User: The target is the membrane-bound inhibitor of C-type lysozyme from Paracoccus homiensis.

Target sequence: MRLNRKPFPMLRIALSLCISAMPVHAGIGLSIPLDPTAQVTSATYGCDGGDPFTVQFINDQDNNLALLPVDGSSRIFVNVIAASGARYVSGAYEWWIKGDQATLTTLTSGNQRHCSRLPTTD

Starting minibinder sequence: QSNEKFALFFEGKAYLVRASQLTPEQLRLFREGPIGYVVIIELDKQGNIKKVELIPAEDAKELQ

The two are predicted to dock like this:
């Protein structure tokens, strides 16, 4: 949040001028402790019927998470046991990866989006 | 000294934070878990955490 919010218009203007020169990204954060082997990596996927999106993978020895947008909101997915590939779940959603292919499934409806990993531009 | 790492989830993104990037007070807060902290971050050119500030949720009410 910004600095002091007094009811006086002149004070609000002055505080706004002081704050508007600072790039502030403020919000609630969540920290999760990880072991020293931890890495955060990303990959971009192109999917049926939509813009490409980025998936972030958070991994250490005991934790495997994925962060990706679903319906305009980022969701944390947790890796679960799979016979092949990597399977991640978040509520009613499943993100399943095998090789360069991936599927986002809405488990309640069975709707699927089929995605492919895009080449890095770096 | 500490080799600890953290995943910081903030504004829909995940950042890898090393204990060496935190002040002793920030490290204590990261270890004990968030209780509604307001996070302010600065990134380098590669998109990695360069600086972190934390404001307890109670103090953040004065900023609204």
């Amino acid at each position: 949040m910004r600095l002091n919010r007094k009811p006086f218009p002149m004070l609000r203007i002055a505080l706004s001028l002081c704050i508007s020169a600072m790039p502030v990204h403020a919000g609630i954060g969540l920290s999760i402790p990880l072991d020293p082997t931890a890495q955060v990596t990303s990959a971009t996927y192109g999917c049926d019927g939509g813009d490409p999106f980025t998936v972030q993978f958070i991994n250490d020895q005991d934790n495997n998470l994925a962060l990706l947008p679903v319906d305009g909101s980022s969701r944390i997915f947790v890796n679960v046991i799979a016979a092949s590939g990597a399977r991640y779940v978040s509520g009613a959603y499943e993100w399943w990866i095998k090789g360069d292919q991936a599927t986002l499934t809405t488990l309640t409806s069975g709707n699927q989006r089929h995605c492919s990993r895009l080449p890095t531009t770096d | 000294q500490s080799n600890e790492k953290f995943a910081l989830f903030f504004e829909g993104k995940a950042y890898l934070v090393r204990a060496s990037q935190l002040t002793p007070e920030q490290l204590r807060l990261f270890r004990e878990g968030p209780i509604g902290y307001v996070v302010i971050i600065e990134l380098d050119k590669q998109g990695n955490i360069k600086k972190v500030e934390l404001i307890p949720a109670e103090d953040a009410k004065e900023l609204q």

All structures and binding outcomes here are computed predictions, with nothing measured in an assay.

What does I40F do to the binder?

Advisor: I40, in the binder's third strand, rests against target A26. Predicted binding is about the same with the mutation. F40 has no steady target contact, binder Y37 picks up target I28, and the backbone hydrogen bond to target G27 shifts from binder V39 to V38. These changes may offset each other. The starting sequence remains the working design.

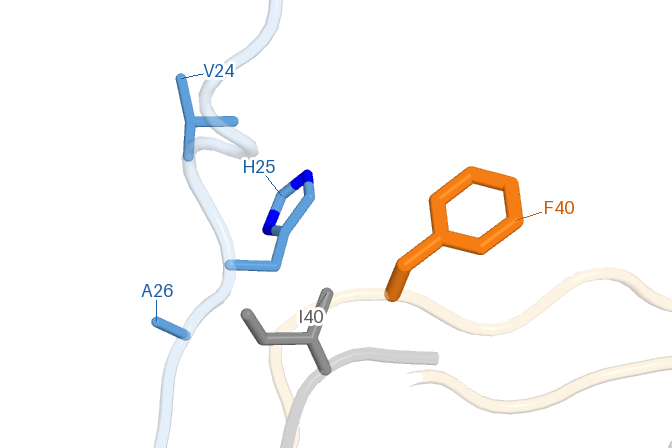
I40F beside target V24, H25 and A26, with the old side chain gray, the new one orange and target residues blue. The close-ups each come from a single predicted structure, whose polar contacts are dashed; the text follows the consensus of the predictions, so the two can differ.

User: What about L8I, K13I and E62D together?

Advisor: Binder L8, in the first strand, lies against target G29. K13, in the second, grazes target Q56 and L67, while E62, in the second helix, has no lasting target contact. Predicted binding is much weaker, and the variant is dropped. It has no reliably placed complex, and the loss cannot be assigned to any one mutation.

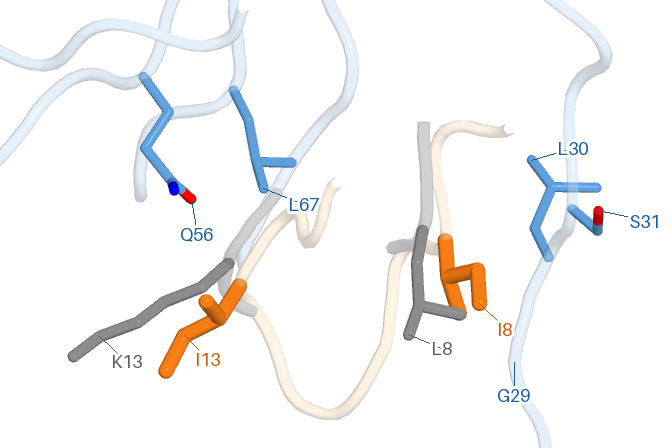
L8I and K13I near target G29, L30, S31, Q56 and L67.

User: How does F6H fare?

Advisor: F6, in the binder's first strand, covers target I32 and P33. Histidine weakens predicted binding, so F6 stays. H6 still touches P33 and forms a hydrogen bond to target S31, but loses I32. The polar bond probably fails to repay the loss of hydrophobic packing.

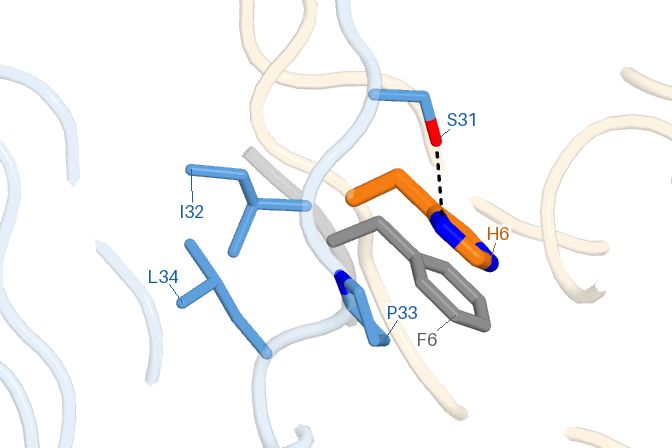
F6H with target S31, I32, P33 and L34.

User: And L16K?

Advisor: From the binder's second strand, L16 meets target A38 and V40. This variant is predicted to bind more weakly and is set aside. K16 keeps V40 but loses A38, suggesting that a flexible, charged chain covers this nonpolar patch less well than leucine.

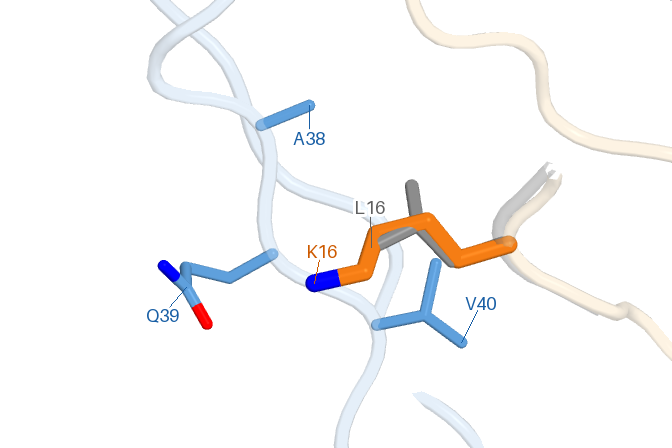
L16K with target A38, Q39 and V40.

User: What happens with N3F?

Advisor: N3 sits in a loop near the binder's N-terminus, against target P36. Predicted binding barely moves, and N3 is retained. F3 touches the same proline, and binder P34 gains contact with target S31. An aromatic ring can stack on proline, but seems to add little here.

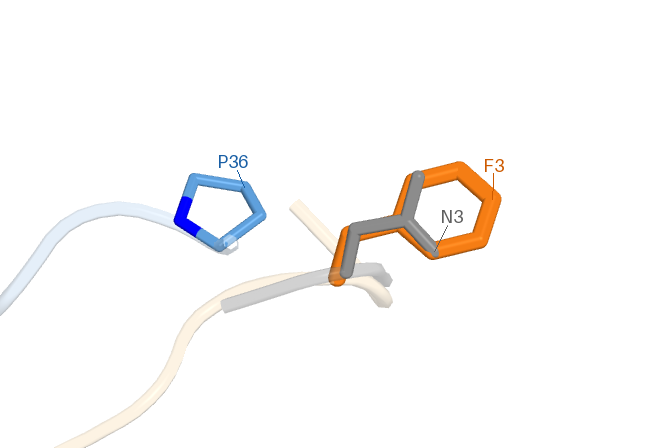
N3F beside target P36.

User: What if F30 becomes glycine?

Advisor: F30, in the binder's first helix, leans on target S31 and hydrogen-bonds to it through its backbone. With F30G, predicted binding is far weaker, so F30 stays. No dependable binding arrangement emerges. Glycine removes the side chain and tends to loosen helices, so both packing and backbone positioning may suffer.

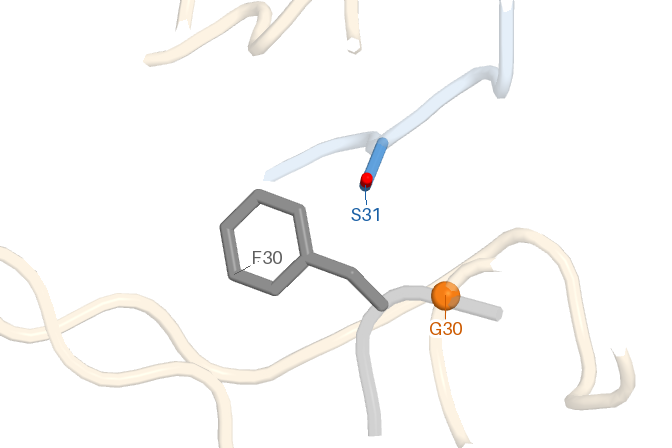
F30G beside target S31.

User: What does F10R do?

Advisor: F10, in the binder's first strand, lies across target H25, A26 and G27. Arginine gives weaker predicted binding and is not kept. R10 touches H25 and hydrogen-bonds to the A26 backbone, but loses G27. Elsewhere, binder P34 gains target S31, and binder F9 loses its packing against target L30. The position may prefer a nonpolar side chain even when a hydrogen bond is available.

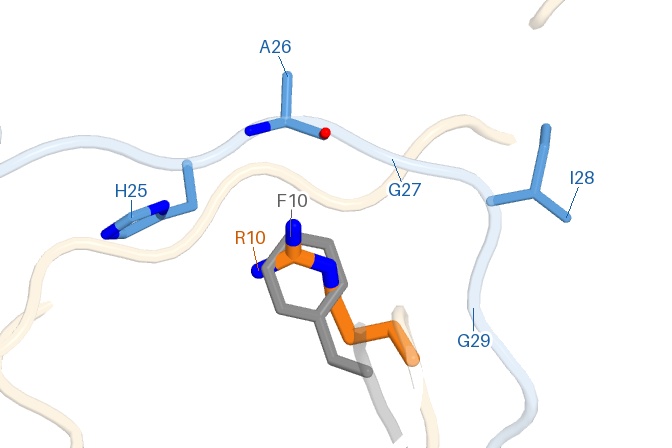
F10R along target H25 to G29.

User: How about A14H?

Advisor: A14, in the binder's second strand, nestles against target I58 while its backbone hydrogen-bonds to target Q56. Predicted binding becomes much weaker, leaving the working design unchanged. The model cannot place this variant with confidence. A plausible reason is that a bulky, polar ring does not fit where a methyl group did.

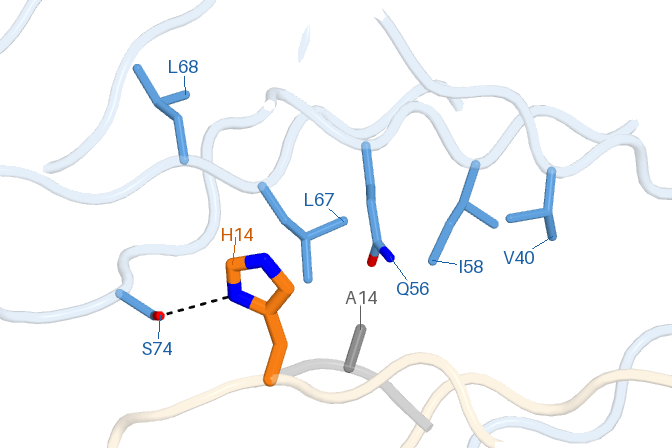
A14H among target V40, Q56, I58, L67 and S74.

User: Back at position 10, what about F10N?

Advisor: This again replaces the binder ring that spans target H25, A26 and G27. Predicted binding is weaker, and the mutation is discarded. N10 only brushes target G27, I28 and G29. A short, polar side chain probably supplies too little packing here.

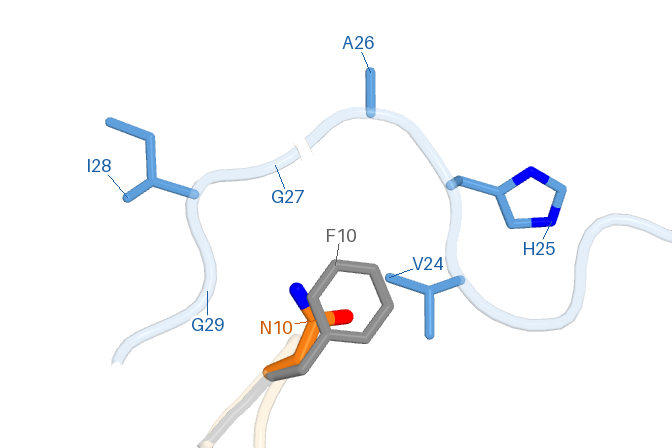
F10N along target V24 to G29.

User: What comes of combining F6V, A7Y and L8I?

Advisor: All lie in the binder's first strand. F6 covers target I32 and P33, A7 touches target L34 and pairs its backbone with I32, and L8 meets target G29. The combination is predicted to bind far more weakly and is dropped. Its position on the target is uncertain. Tyrosine could crowd the space alanine occupied, or the beta-branched residues could disturb packing, but this variant cannot separate those possibilities.

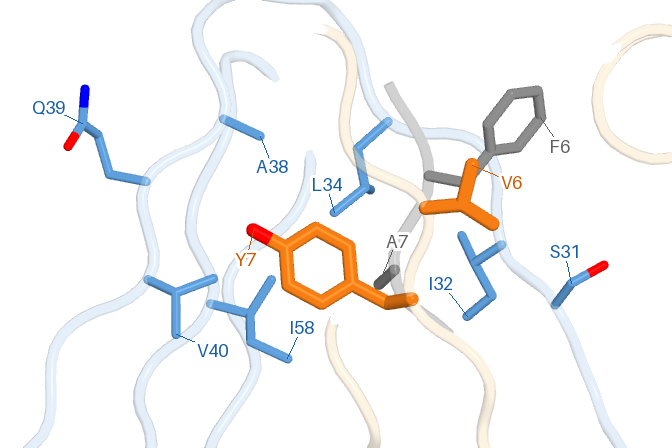
A7Y and F6V near target S31, I32, L34, V40 and I58.

User: And L8K alone?

Advisor: Binder L8 rests on target G29. Lysine makes predicted binding much weaker, so L8 stays. No trustworthy complex is available to inspect. Glycine has no side chain, so leucine may fit closely over the target backbone, where a charge would be costly to bury. L8 may also support the binder's own fold.

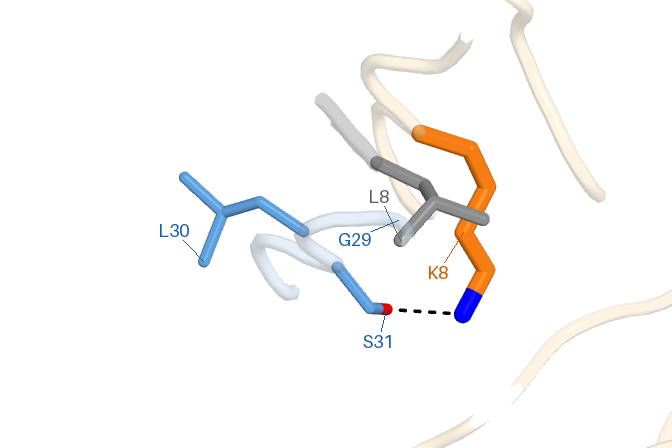
L8K with target G29, L30 and S31.

User: What does F10L give?

Advisor: Leucine takes the place of binder F10, which contacts target H25, A26 and G27. Predicted binding is stronger, and this variant becomes the working design. L10 keeps H25 and G27. Binder G33 gains a backbone hydrogen bond with target S31 and binder I41 reaches H25, although binder F9 loses its packing against target L30. Unlike arginine and asparagine, leucine keeps the site nonpolar, and its smaller size may let neighboring segments settle closer than phenylalanine does.

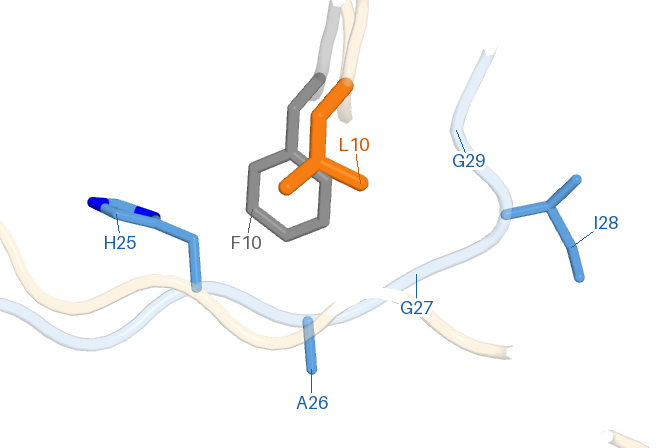
F10L along target H25 to G29.

User: How does K13S compare with that working design?

Advisor: K13, in the binder's second strand, only skims target Q56 and L67. Predicted binding is essentially unchanged, and K13 remains. S13 has the same faint contacts, so lysine's length and charge appear to contribute little.

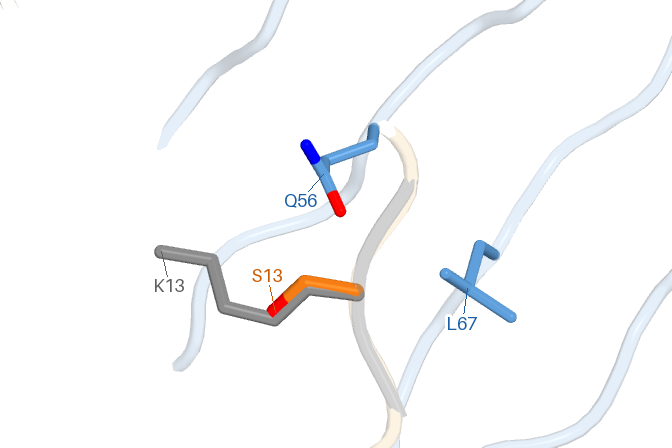
K13S near target Q56 and L67.

User: What about E42I?

Advisor: In the working design, binder E42 in the third strand touches target M22. The variant has similar predicted binding and is not adopted. I42 also meets M22. Isoleucine suits methionine chemically, but the contacts do not explain why it brings no gain.

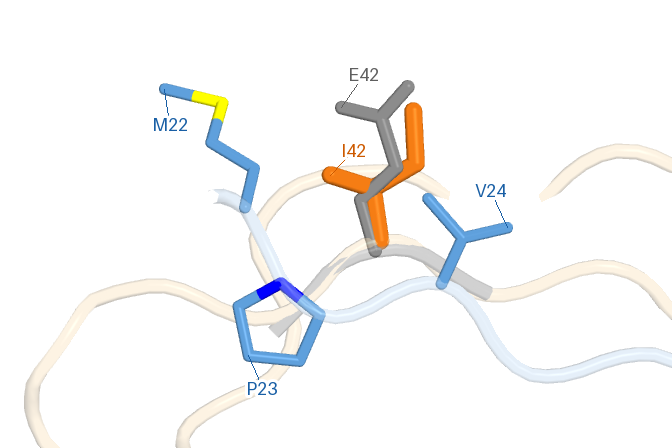
E42I with target M22, P23 and V24.

User: And F9M, I40T and L43E together?

Advisor: Binder F9 pairs its backbone with target L30 and reaches a hydrophobic patch of target I32, I58, L67 and I76. In the binder's third strand, I40 now grazes target V24, H25 and A26, while L43 rests on H25. Predicted binding is weaker, so none is carried forward. M9 keeps the backbone bond and most of the patch, trading L67 for packing on L30. T40 meets A26, and E43 adds a hydrogen bond while still touching H25. Making the third strand more polar could be costly, but no mutation is isolated.

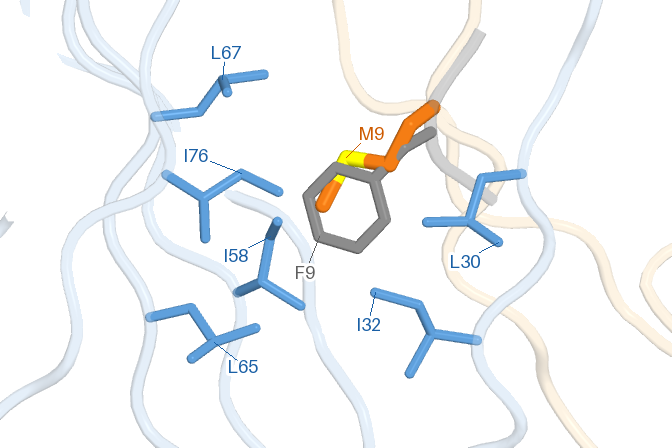
F9M among target L30, I32, I58, L67 and I76.

User: What does F9I do by itself?

Advisor: F9 is the first-strand binder residue that bonds to the backbone of target L30 and contacts target I32, I58, L67 and I76. The change strengthens predicted binding and joins F10L in the working design. I9 keeps the backbone bond and packs against L30 and I76, while binder A7 shifts from target L34 to I58. Isoleucine favors strand geometry and may seat this strand better, despite reaching less of the patch.

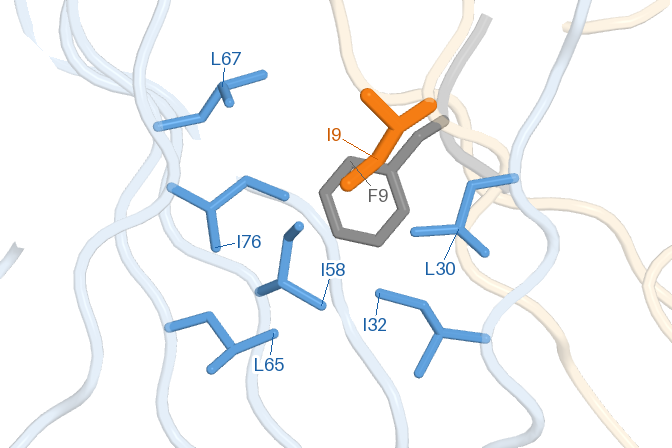
F9I among target L30, I32, I58, L67 and I76.

User: How does K5R fare?

Advisor: K5, early in the binder's first strand, pairs its backbone with target L34. It also lies against target P36 and A38 and hydrogen-bonds to their backbones. Predicted binding holds steady, and K5 is kept. R5 reproduces all these contacts, suggesting that either long, positive side chain can serve this target loop.

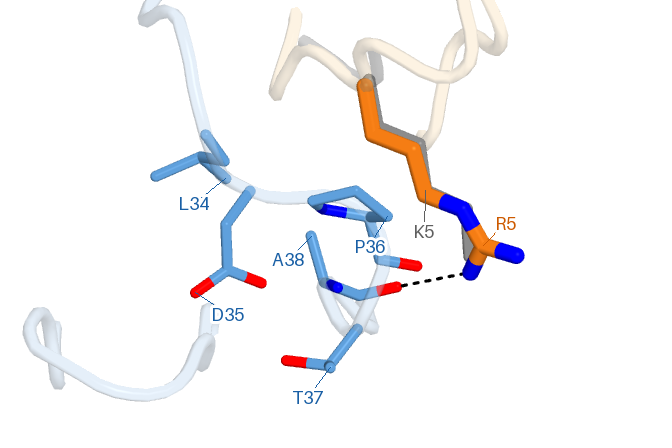
K5R along target L34 to A38.

User: What about F30M?

Advisor: Binder F30 touches target S31 and makes a backbone hydrogen bond to it. There is no real change in predicted binding, so F30 remains. M30 preserves both interactions. Considered alongside F30G, this suggests the position needs a substantial, helix-compatible side chain, though not necessarily a ring.

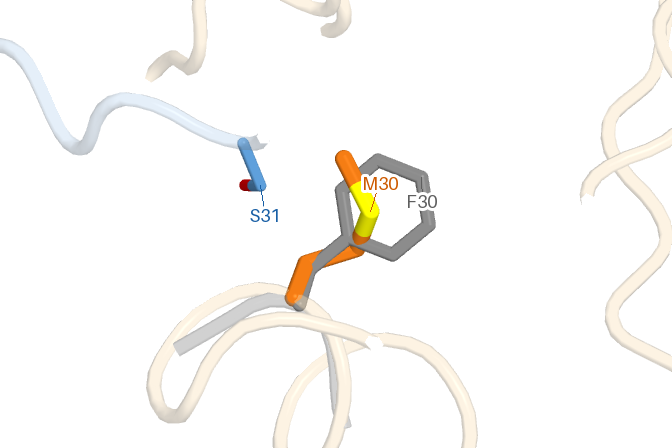
F30M beside target S31, with the old binder laid onto the new pose.

User: What happens with E4Q, P34L and A57E together?

Advisor: Binder E4, in the N-terminal loop, brushes target L34. Binder P34, in the loop after the first helix, now touches target S31, and A57, in the second helix, has no steady target contact. Predicted binding is stronger, and all three enter the working design. Q4 lightly touches target P33 and L34, binder L34 covers target G29 as well as S31, and E57 reaches target I28. Broader coverage of this target stretch may explain the gain, but no single mutation can take the credit.

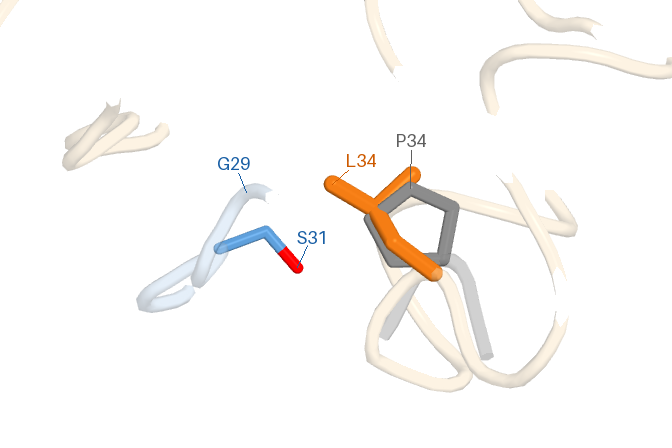
P34L with target G29 and S31.

User: Which design is best overall?

Advisor: The one carrying E4Q, F9I, F10L, P34L and A57E. Its predicted binding is far stronger than the starting design's, and its modelled interface is confident.

Final sequence: QSNQKFALILEGKAYLVRASQLTPEQLRLFREGLIGYVVIIELDKQGNIKKVELIPEEDAKELQ

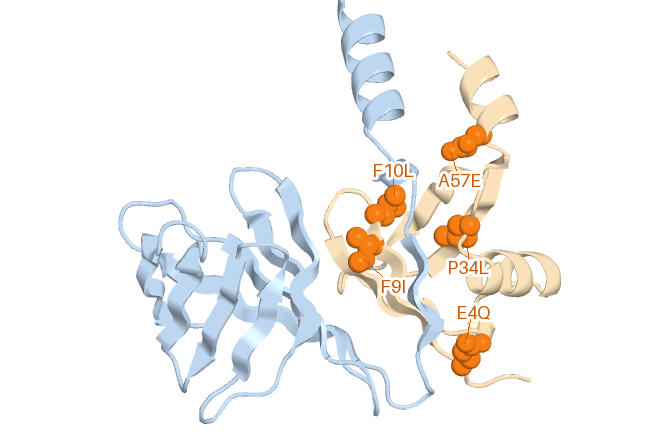
The whole final complex, with the target pale blue, the binder pale orange and side chains that differ from the start as orange spheres.

User: What does this target want from a binder?

Advisor: The predictions favor a binder that pairs with the target's backbone. Binder K5, A7 and I9 bond to target L34, I32 and L30, while binder V39 and I41 bond to target G27 and H25.

Around that pairing, they favor well-fitted nonpolar side chains at binder positions 6, 8, 9, 10, 14 and 16. That means phenylalanine at 6 over target I32 and P33, leucine at 8 over G29, isoleucine at 9 against L30, L67 and I76, and leucine at 10 by H25 and G27. A small alanine suits 14 against target I58, and leucine suits 16 on A38 and V40. At 9 and 10, the aliphatic residues chosen outperform the larger phenylalanine.

Binder position 5 accepts lysine or arginine, and 30 accepts phenylalanine or methionine. Q4, L34 and E57 are supported only as a set, while positions 3, 13, 40 and 42 tolerate the single mutations tried. The predictions argue against polar or charged replacements at 6, 8, 10 and 16, a bulky polar ring at 14, and glycine at 30, and against trading hydrophobic packing for an extra hydrogen bond.